The target was an N,N-dimethylformamidase beta subunit-like C-terminal domain-containing protein from Streptomyces, possibly a single domain of it. The binder was a 68-residue miniprotein.

Target sequence: MESARDSGTSLVFLSANTMYWQVELTASPSGPDRLLTCRKRRGPGRSALWRETAPEQQLIGIQYAGRVPEPSPLIVRNAGHWLWEATGAEEGDELPGLVAGEADRYFPRTVLPEHLRRILLAHSPYEDTEGVVRHQETSLYRAPSGALVFASGTFAWSPALDRPGHTDERIQRATANLLDRICKRG

Starting design: MKKYTAAIEKDKKTGKKQLEILGSSFSKEEREAIKAYYEAQGFEFVFIEIVVDGDIDDEDFDDIFFIN

Co-folded model of the target and the binder:
Amino acid sequence: MESARDSGTSLVFLSANTMYWQVELTASPSGPDRLLTCRKRRGPGRSALWRETAPEQQLIGIQYAGRVPEPSPLIVRNAGHWLWEATGAEEGDELPGLVAGEADRYFPRTVLPEHLRRILLAHSPYEDTEGVVRHQETSLYRAPSGALVFASGTFAWSPALDRPGHTDERIQRATANLLDRICKRG
Amino acid sequence: MKKYTAAIEKDKKTGKKQLEILGSSFSKEEREAIKAYYEAQGFEFVFIEIVVDGDIDDEDFDDIFFIN
């Protein structure tokens, strides 16, 4: 995972930290950067040993925070950012049910790479299994290689793309914006 | 020009600073809770405003935000 990021391969985490997409632009017969390749890979998941030896936050920008027993709204932050363009989502909007299953967030005491400049695109309260209010984060950063690393911070992002009865057009548009940005130079 | 709300997180023990781009829609209570969350972990935490000529995730922040 880290070698792909450091070589300029963008990483997209759509189901908290369990699965991710490696996204590359390569040359094609039509010209440079015309071929988009997406490879689905297994993420670090809930492995406690993985967190102890190579904290997932060092790559992902956020890490596993716990289970979400009752679905909660995902709250849009930085709605003026290109991720949210043409979604109709406004600053502070609540997207129902999109914090569910598991949630991730940033832990300030976990070591970060010096190049990590985090941008929050969602920041959402939820109650954990003990009834304690925690928060969820959706984040993005650009690595020095130019790679984008996106982490939805919820299990509910991926079902919102294509699962019947769970789709959300705002999440579909935001995800398309992300892939479009990865495909464009700049 | 785009305007963003950010925070500078300074580790009181090491003096190392980190920038986080948070957004502007947090209530006063939410801002206080976020600040308290960081301060309880040994950080100074200050909200700031940033004006960016391009996209915030570009490298234009390098000169401003990596002061060790």

The site posed a mixed chemical problem. Target arginines R77, R105, R109, R117, R118, R142 and R181 crowded it with positive charge, while Y106, P108, I119 and L120 offered greasy or aromatic surface between them. A binder therefore needed acids to pair with the arginines and flat or oily side chains to cover the rest. The starting design set a strand beside target residues 118 to 120, with a loop, two helices and further strand residues around it. Poses and outcomes alike were calculated by a structure-prediction model, not measured at the bench, so whether any of these designs really binds is unknown. Each candidate was compared with the working design, the best so far.

Candidate 1: S24R

S24 sat in the loop after the binder's second strand, where its backbone hydrogen-bonded to target E91. The substitution put a long, positively charged side chain there. The S24R variant was predicted to engage the target less strongly than the working design, which stayed unchanged. The model settled on no reliable pose, so no new contacts could be read. One plausible reason was the added bulk and positive charge close to target R77.

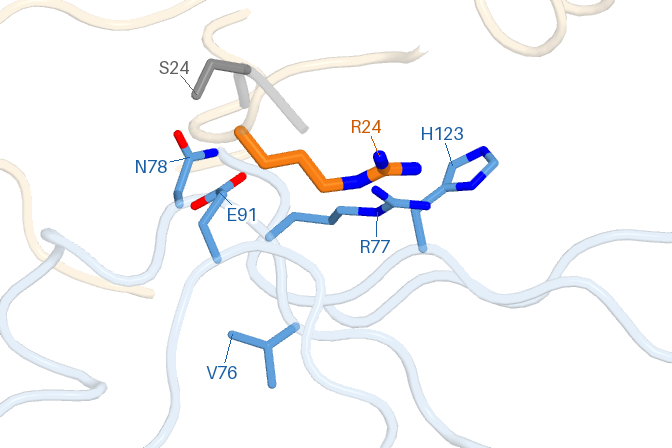
Close-up of S24R laid onto the earlier design's pose, with the old side chain gray, the new one orange and target residues including R77, N78 and E91 blue. These views use one predicted model apiece and draw its polar contacts as dashes; the text goes by what most predictions agree on, which may be fewer bonds.

Candidate 2: G23S + D55N

G23, in the same loop, came only lightly near target N78 and E91. D55, in a loop before the second helix, packed against W82 and formed a salt bridge with R181. Engineered into the working design together, G23S and D55N were predicted to loosen binding, and neither was kept. The pose was again too uncertain to interpret. Asparagine lacks the charge for a salt bridge with R181, which may have contributed, but the pair could not be separated.

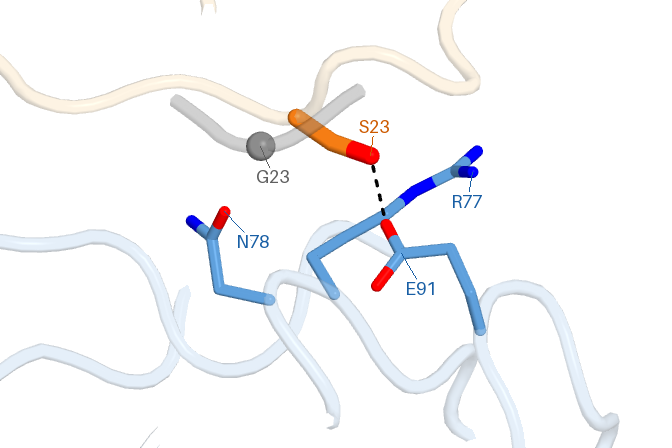
Close-up of G23S, with target residues R77, N78 and E91.

Candidate 3: E30D

E30, on the binder's first helix, formed a salt bridge with target R77. Aspartate kept the negative charge on a shorter side chain. Put simply, E30D was expected to make the binder stick less tightly, and E30 was retained. No dependable pose emerged to show what D30 did. The likely reason was reach: the shorter acid may not have met R77 as well.

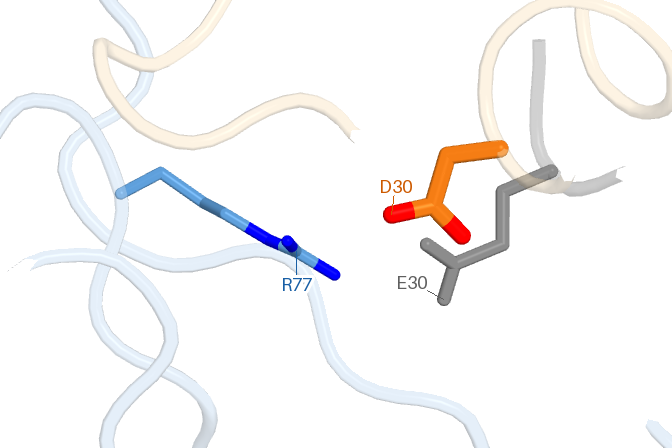
Close-up of E30D laid onto the earlier design's pose, with target residue R77.

Candidate 4: D57T

D57, in the loop leading into the second helix, hydrogen-bonded to and packed on target W82, and its backbone hydrogen-bonded to R142. Threonine removed the charge. The predicted effect of D57T on target engagement was an improvement, and T57 entered the working design. T57 itself held no steady contact. Its neighbor D58 instead packed on R117 and formed salt bridges with both R117 and R142, which probably more than repaid the contacts lost at position 57.

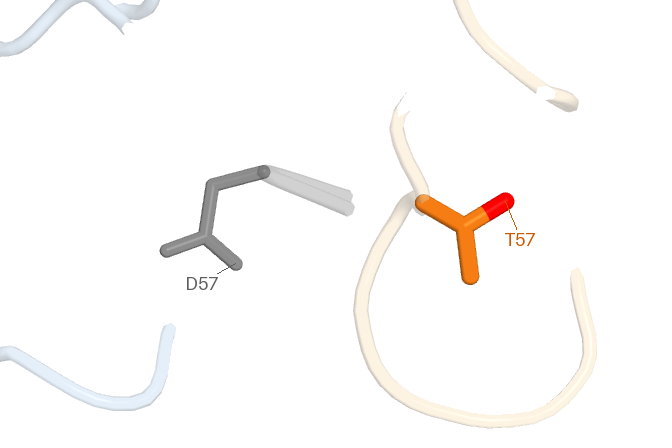
Close-up of D57T, with the old binder laid onto the new pose and no target residue close enough to be drawn.

Candidate 5: G23S + A33Q

In the new working design, the backbone of G23 hydrogen-bonded to target N78. A33, on the first helix, touched nothing steadily. The variant carrying G23S and A33Q was predicted to engage the target more strongly than the working design, and both substitutions were carried forward. S23 packed on R77 and hydrogen-bonded to E91, while Q33 still made no steady contact. Elsewhere, E9 gained a hydrogen bond to Y106, E20 packed on R118 and F26 reached L120, but backbone hydrogen bonds from S24 and S25 were lost. Serine's polar side chain, absent in glycine, may have helped at E91, though the two changes were never tested apart.

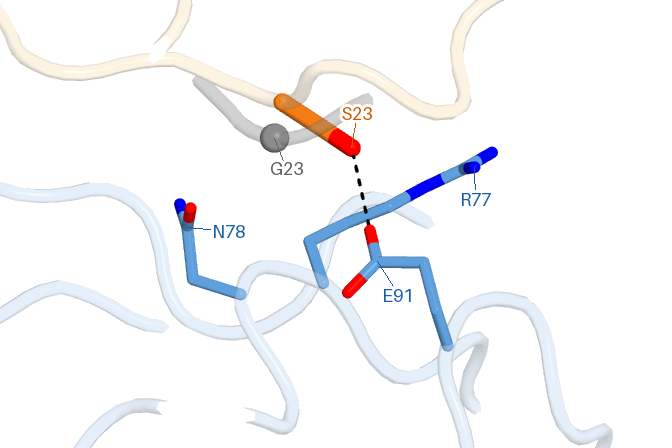
Close-up of G23S, with target residues R77, N78 and E91.

Candidate 6: E20D + D63K

E20, on the second strand, packed on target R118 and formed a salt bridge with it, but also sat near the like-charged E137. D63, on the second helix, had no steady contact. Engineered into the working design, E20D and D63K were predicted to tighten binding, and both were adopted. D20 kept the salt bridge with R118, and the close approach to E137 was gone. Q18 gained a hydrogen bond to the backbone of L116, while E9 lost Y106 and Y37 lost a hydrogen bond to R105. The shorter acid may have eased repulsion from E137, but K63, itself out of contact, could not be excluded as a contributor.

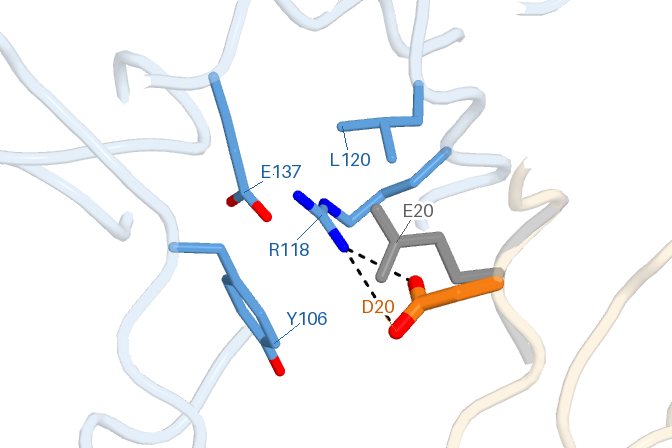
Close-up of E20D, with target residues Y106, R118, L120 and E137.

Candidate 7: D58E

D58, on the second helix, packed on target R117 and R142 and formed salt bridges with both. Glutamate offered the same charge on a longer side chain. Put simply, D58E was predicted to make the binder stick far less tightly, and D58 stayed. E58 still packed on both arginines but kept only the salt bridge with R142. The extra length may have suited this paired site poorly, though one lost salt bridge seemed too little to explain so large a drop.

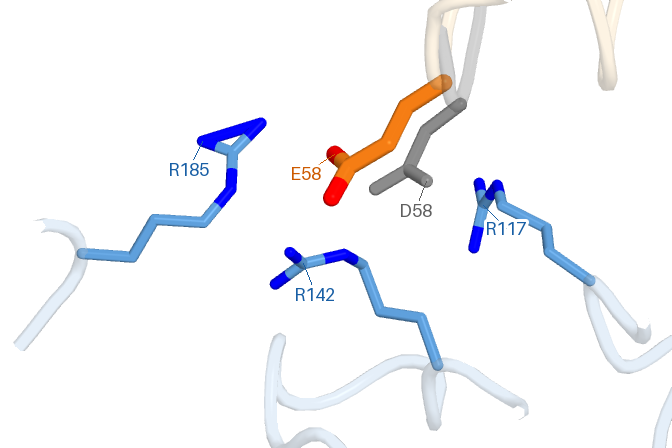
Close-up of D58E, with target residues R117, R142 and R185.

Candidate 8: F26V

F26, in the loop before the first helix, packed across target R77, L120 and H123. Valine was smaller and had no ring. The predicted effect of F26V on target engagement was a large reduction, and F26 was retained. No trustworthy pose was available for V26. The likely reason was that valine offered too little surface to cover all three residues.

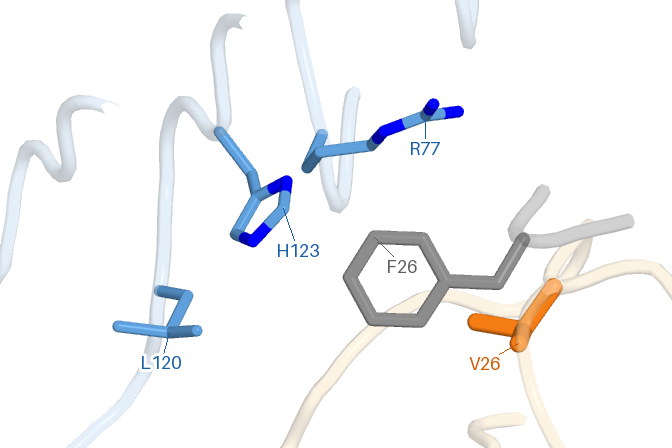
Close-up of F26V, with target residues R77, L120 and H123.

Candidate 9: D58E + F61L

D58 held its salt bridges with target R117 and R142, and F61, one helical turn further on, packed on R117. The D58E + F61L variant was predicted to engage the target far less strongly than the working design, which was left as it was. Yet E58 formed salt bridges with both arginines, L61 still packed on R117, and Y38 gained a hydrogen bond to R118. F65 lost its packing on H115. The contacts did not account for the size of the drop, nor did they show which substitution mattered more.

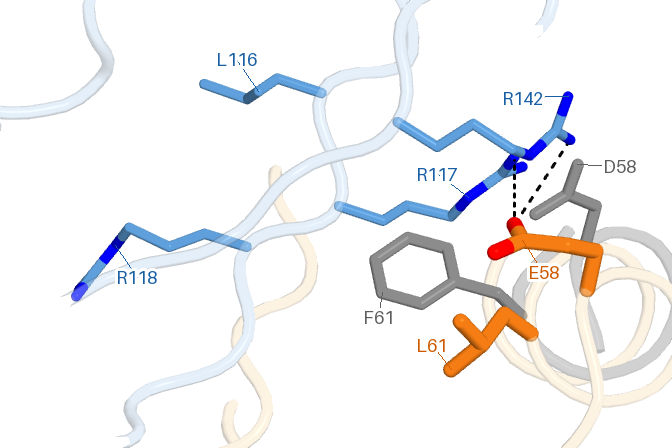
Close-up of D58E and F61L, with target residues L116, R117, R118 and R142.

Candidate 10: Y37D + D58E

Y37, on the first helix, packed on target R105 and P108, while D58 paired with R117 and R142. Engineered into the working design, Y37D and D58E were predicted to loosen binding, and neither was kept. D37 made no steady contact. E58 kept a salt bridge with R117 but not with R142, and K16 lost its hydrogen bond to the backbone of L112. A small charged side chain probably could not replace tyrosine's ring against P108, although D58E may have shared in the loss.

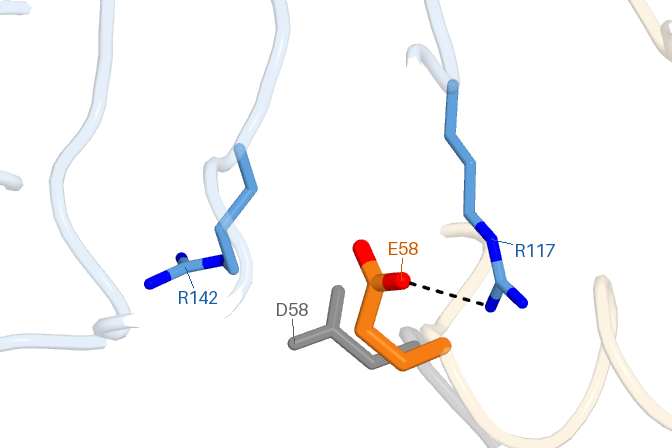
Close-up of D58E, with target residues R117 and R142.

Candidate 11: D20L

D20 formed a salt bridge with target R118, and leucine replaced that charge with an oily side chain. Put simply, D20L was predicted to make the binder stick far less tightly, and D20 remained. L20 packed on R118 and L120, and E9 picked up a salt bridge with R118. F26 lost L120, and K16 and Q18 lost hydrogen bonds to the target's backbone. Packing apparently did not make up for the missing charge at position 20.

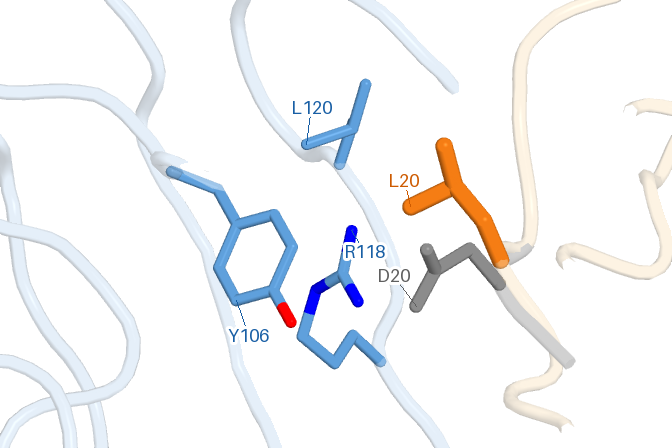
Close-up of D20L, with target residues Y106, R118 and L120.

Candidate 12: D55N

In the working design, D55 made only light contact with target G80, W82 and R181. The predicted effect of D55N on target engagement was close to nil, and D55 was kept. N55 rested just as lightly near G80, H81 and W82. With so little contact to begin with, the lost charge probably cost little.

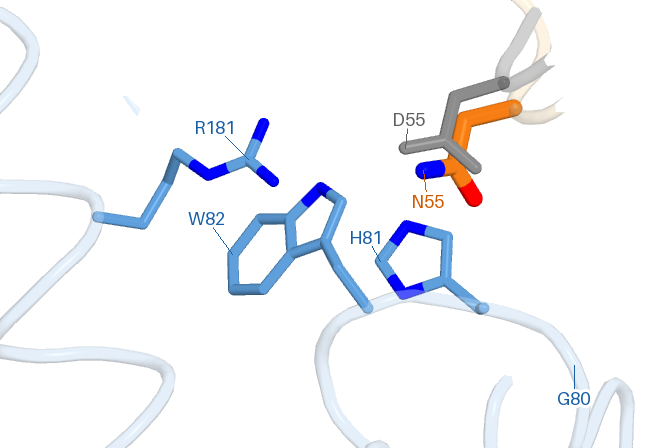
Close-up of D55N, with target residues G80, H81, W82 and R181.

Candidate 13: K2Q + F26Y

K2, on the first strand, hydrogen-bonded to the backbone of target G80, and F26 packed on R77, L120 and H123. The K2Q + F26Y variant was predicted to engage the target less strongly than the working design, which did not change. Q2 kept the hydrogen bond and also packed on G80. Y26 held R77 and H123 but lost L120, even as D55 gained a salt bridge with R181. Tyrosine's added polarity may have suited oily L120 poorly, but K2Q was not ruled out.

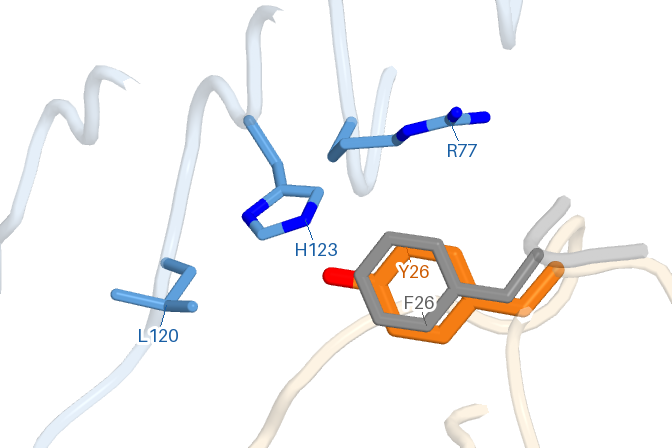
Close-up of F26Y, with target residues R77, L120 and H123.

Candidate 14: S27T + D55N

S27, in the loop before the first helix, had no steady contact, and D55 only grazed target G80, W82 and R181. Engineered into the working design, S27T and D55N were predicted to loosen binding, and both were set aside. T27 still touched nothing steadily, while N55 packed on W82 and hydrogen-bonded to its backbone. The contacts did not explain the loss. Since D55N alone had made little difference, suspicion fell on S27T or on the combination.

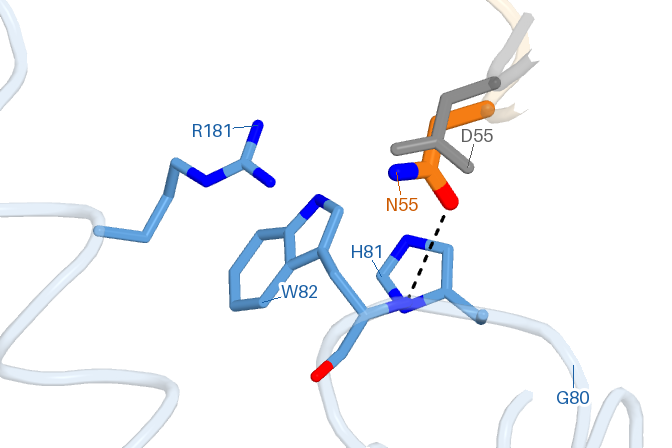
Close-up of D55N, with target residues G80, H81, W82 and R181.

Candidate 15: K17Q + D58E

K17, on the second strand, had no steady target contact, and D58 again bridged R117 and R142. Put simply, K17Q and D58E together were predicted to make the binder stick far less tightly, and the working design stood. The pose was too unsure to show new contacts. The drop resembled that of D58E alone, so the longer acid was the likelier cause.

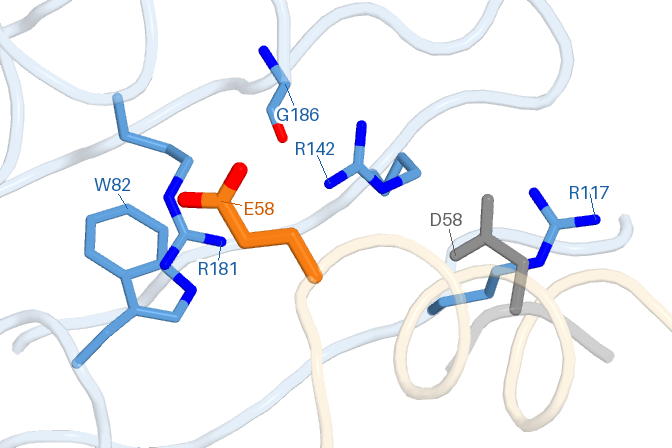
Close-up of D58E laid onto the earlier design's pose, with target residues including W82, R117, R142 and R181.

Candidate 16: F61T

F61 packed on target R117, and threonine was smaller, more polar and without a ring. The predicted effect of F61T on target engagement was a large reduction, and F61 was retained. T61 still touched R117, but D58 lost both its packing and its salt bridge there. Q18 exchanged the backbone of L116 for a hydrogen bond to Y106. The smaller side chain probably covered R117 less well.

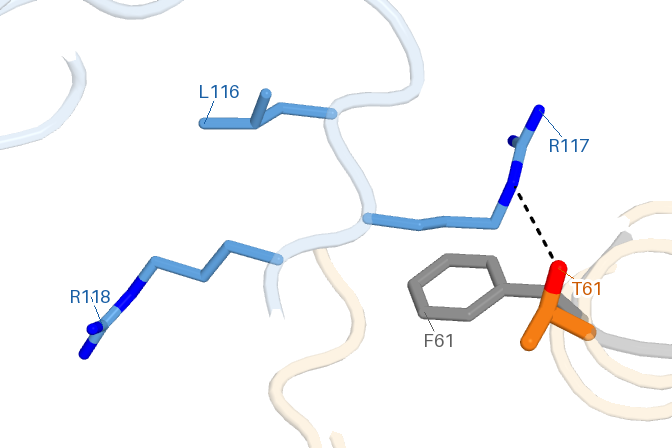
Close-up of F61T, with target residues L116, R117 and R118.

What this target wants

The best design overall was candidate 6, which carried G23S, E20D, A33Q, D57T and D63K. It was predicted to bind far better than the starting design, through a confidently modelled interface.

Final design: MKKYTAAIEKDKKTGKKQLDILSSSFSKEEREQIKAYYEAQGFEFVFIEIVVDGDITDEDFDKIFFIN

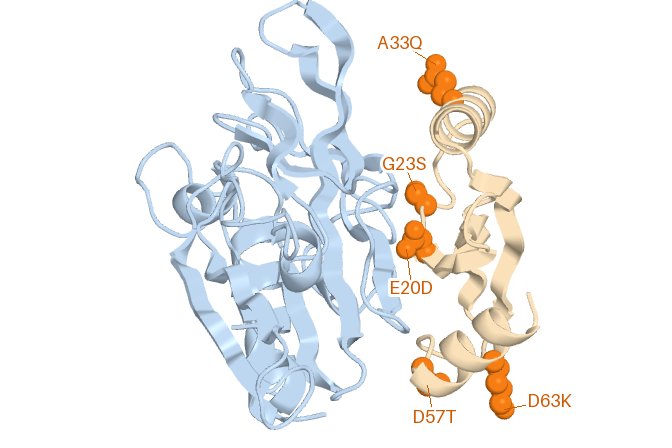
The whole final complex, with the target pale blue, the binder pale orange and the side chains that differ from the start shown as orange spheres.

The predictions favor acids of the right length facing the target's arginines. Position 58 wanted aspartate for R117 and R142: glutamate did much worse alone and worse in every combination. Position 30 wanted glutamate for R77, and aspartate fell short. Position 20 wanted an acid for R118. Leucine failed there, and aspartate looked better than glutamate, though that gain came together with D63K.

Between the charges, the predictions favor aromatic rings. F26 covered R77, L120 and H123 better than valine, and probably better than tyrosine. F61 served R117 better than threonine, while leucine there was tested only alongside D58E. Y37 also appeared worth keeping against P108, with the same reservation.

The loop at 23 and 24 called for small side chains. Serine at 23 accompanied a gain with A33Q but a loss with D55N in an earlier design, whereas arginine at 24 was unfavorable. Threonine at 57 was preferred to aspartate, so not every acid near these arginines helped. Position 55 tolerated asparagine in the final design. The main things to avoid were shrinking the aromatic residues, removing the charge at 20 and changing the length of the acids at 30 and 58.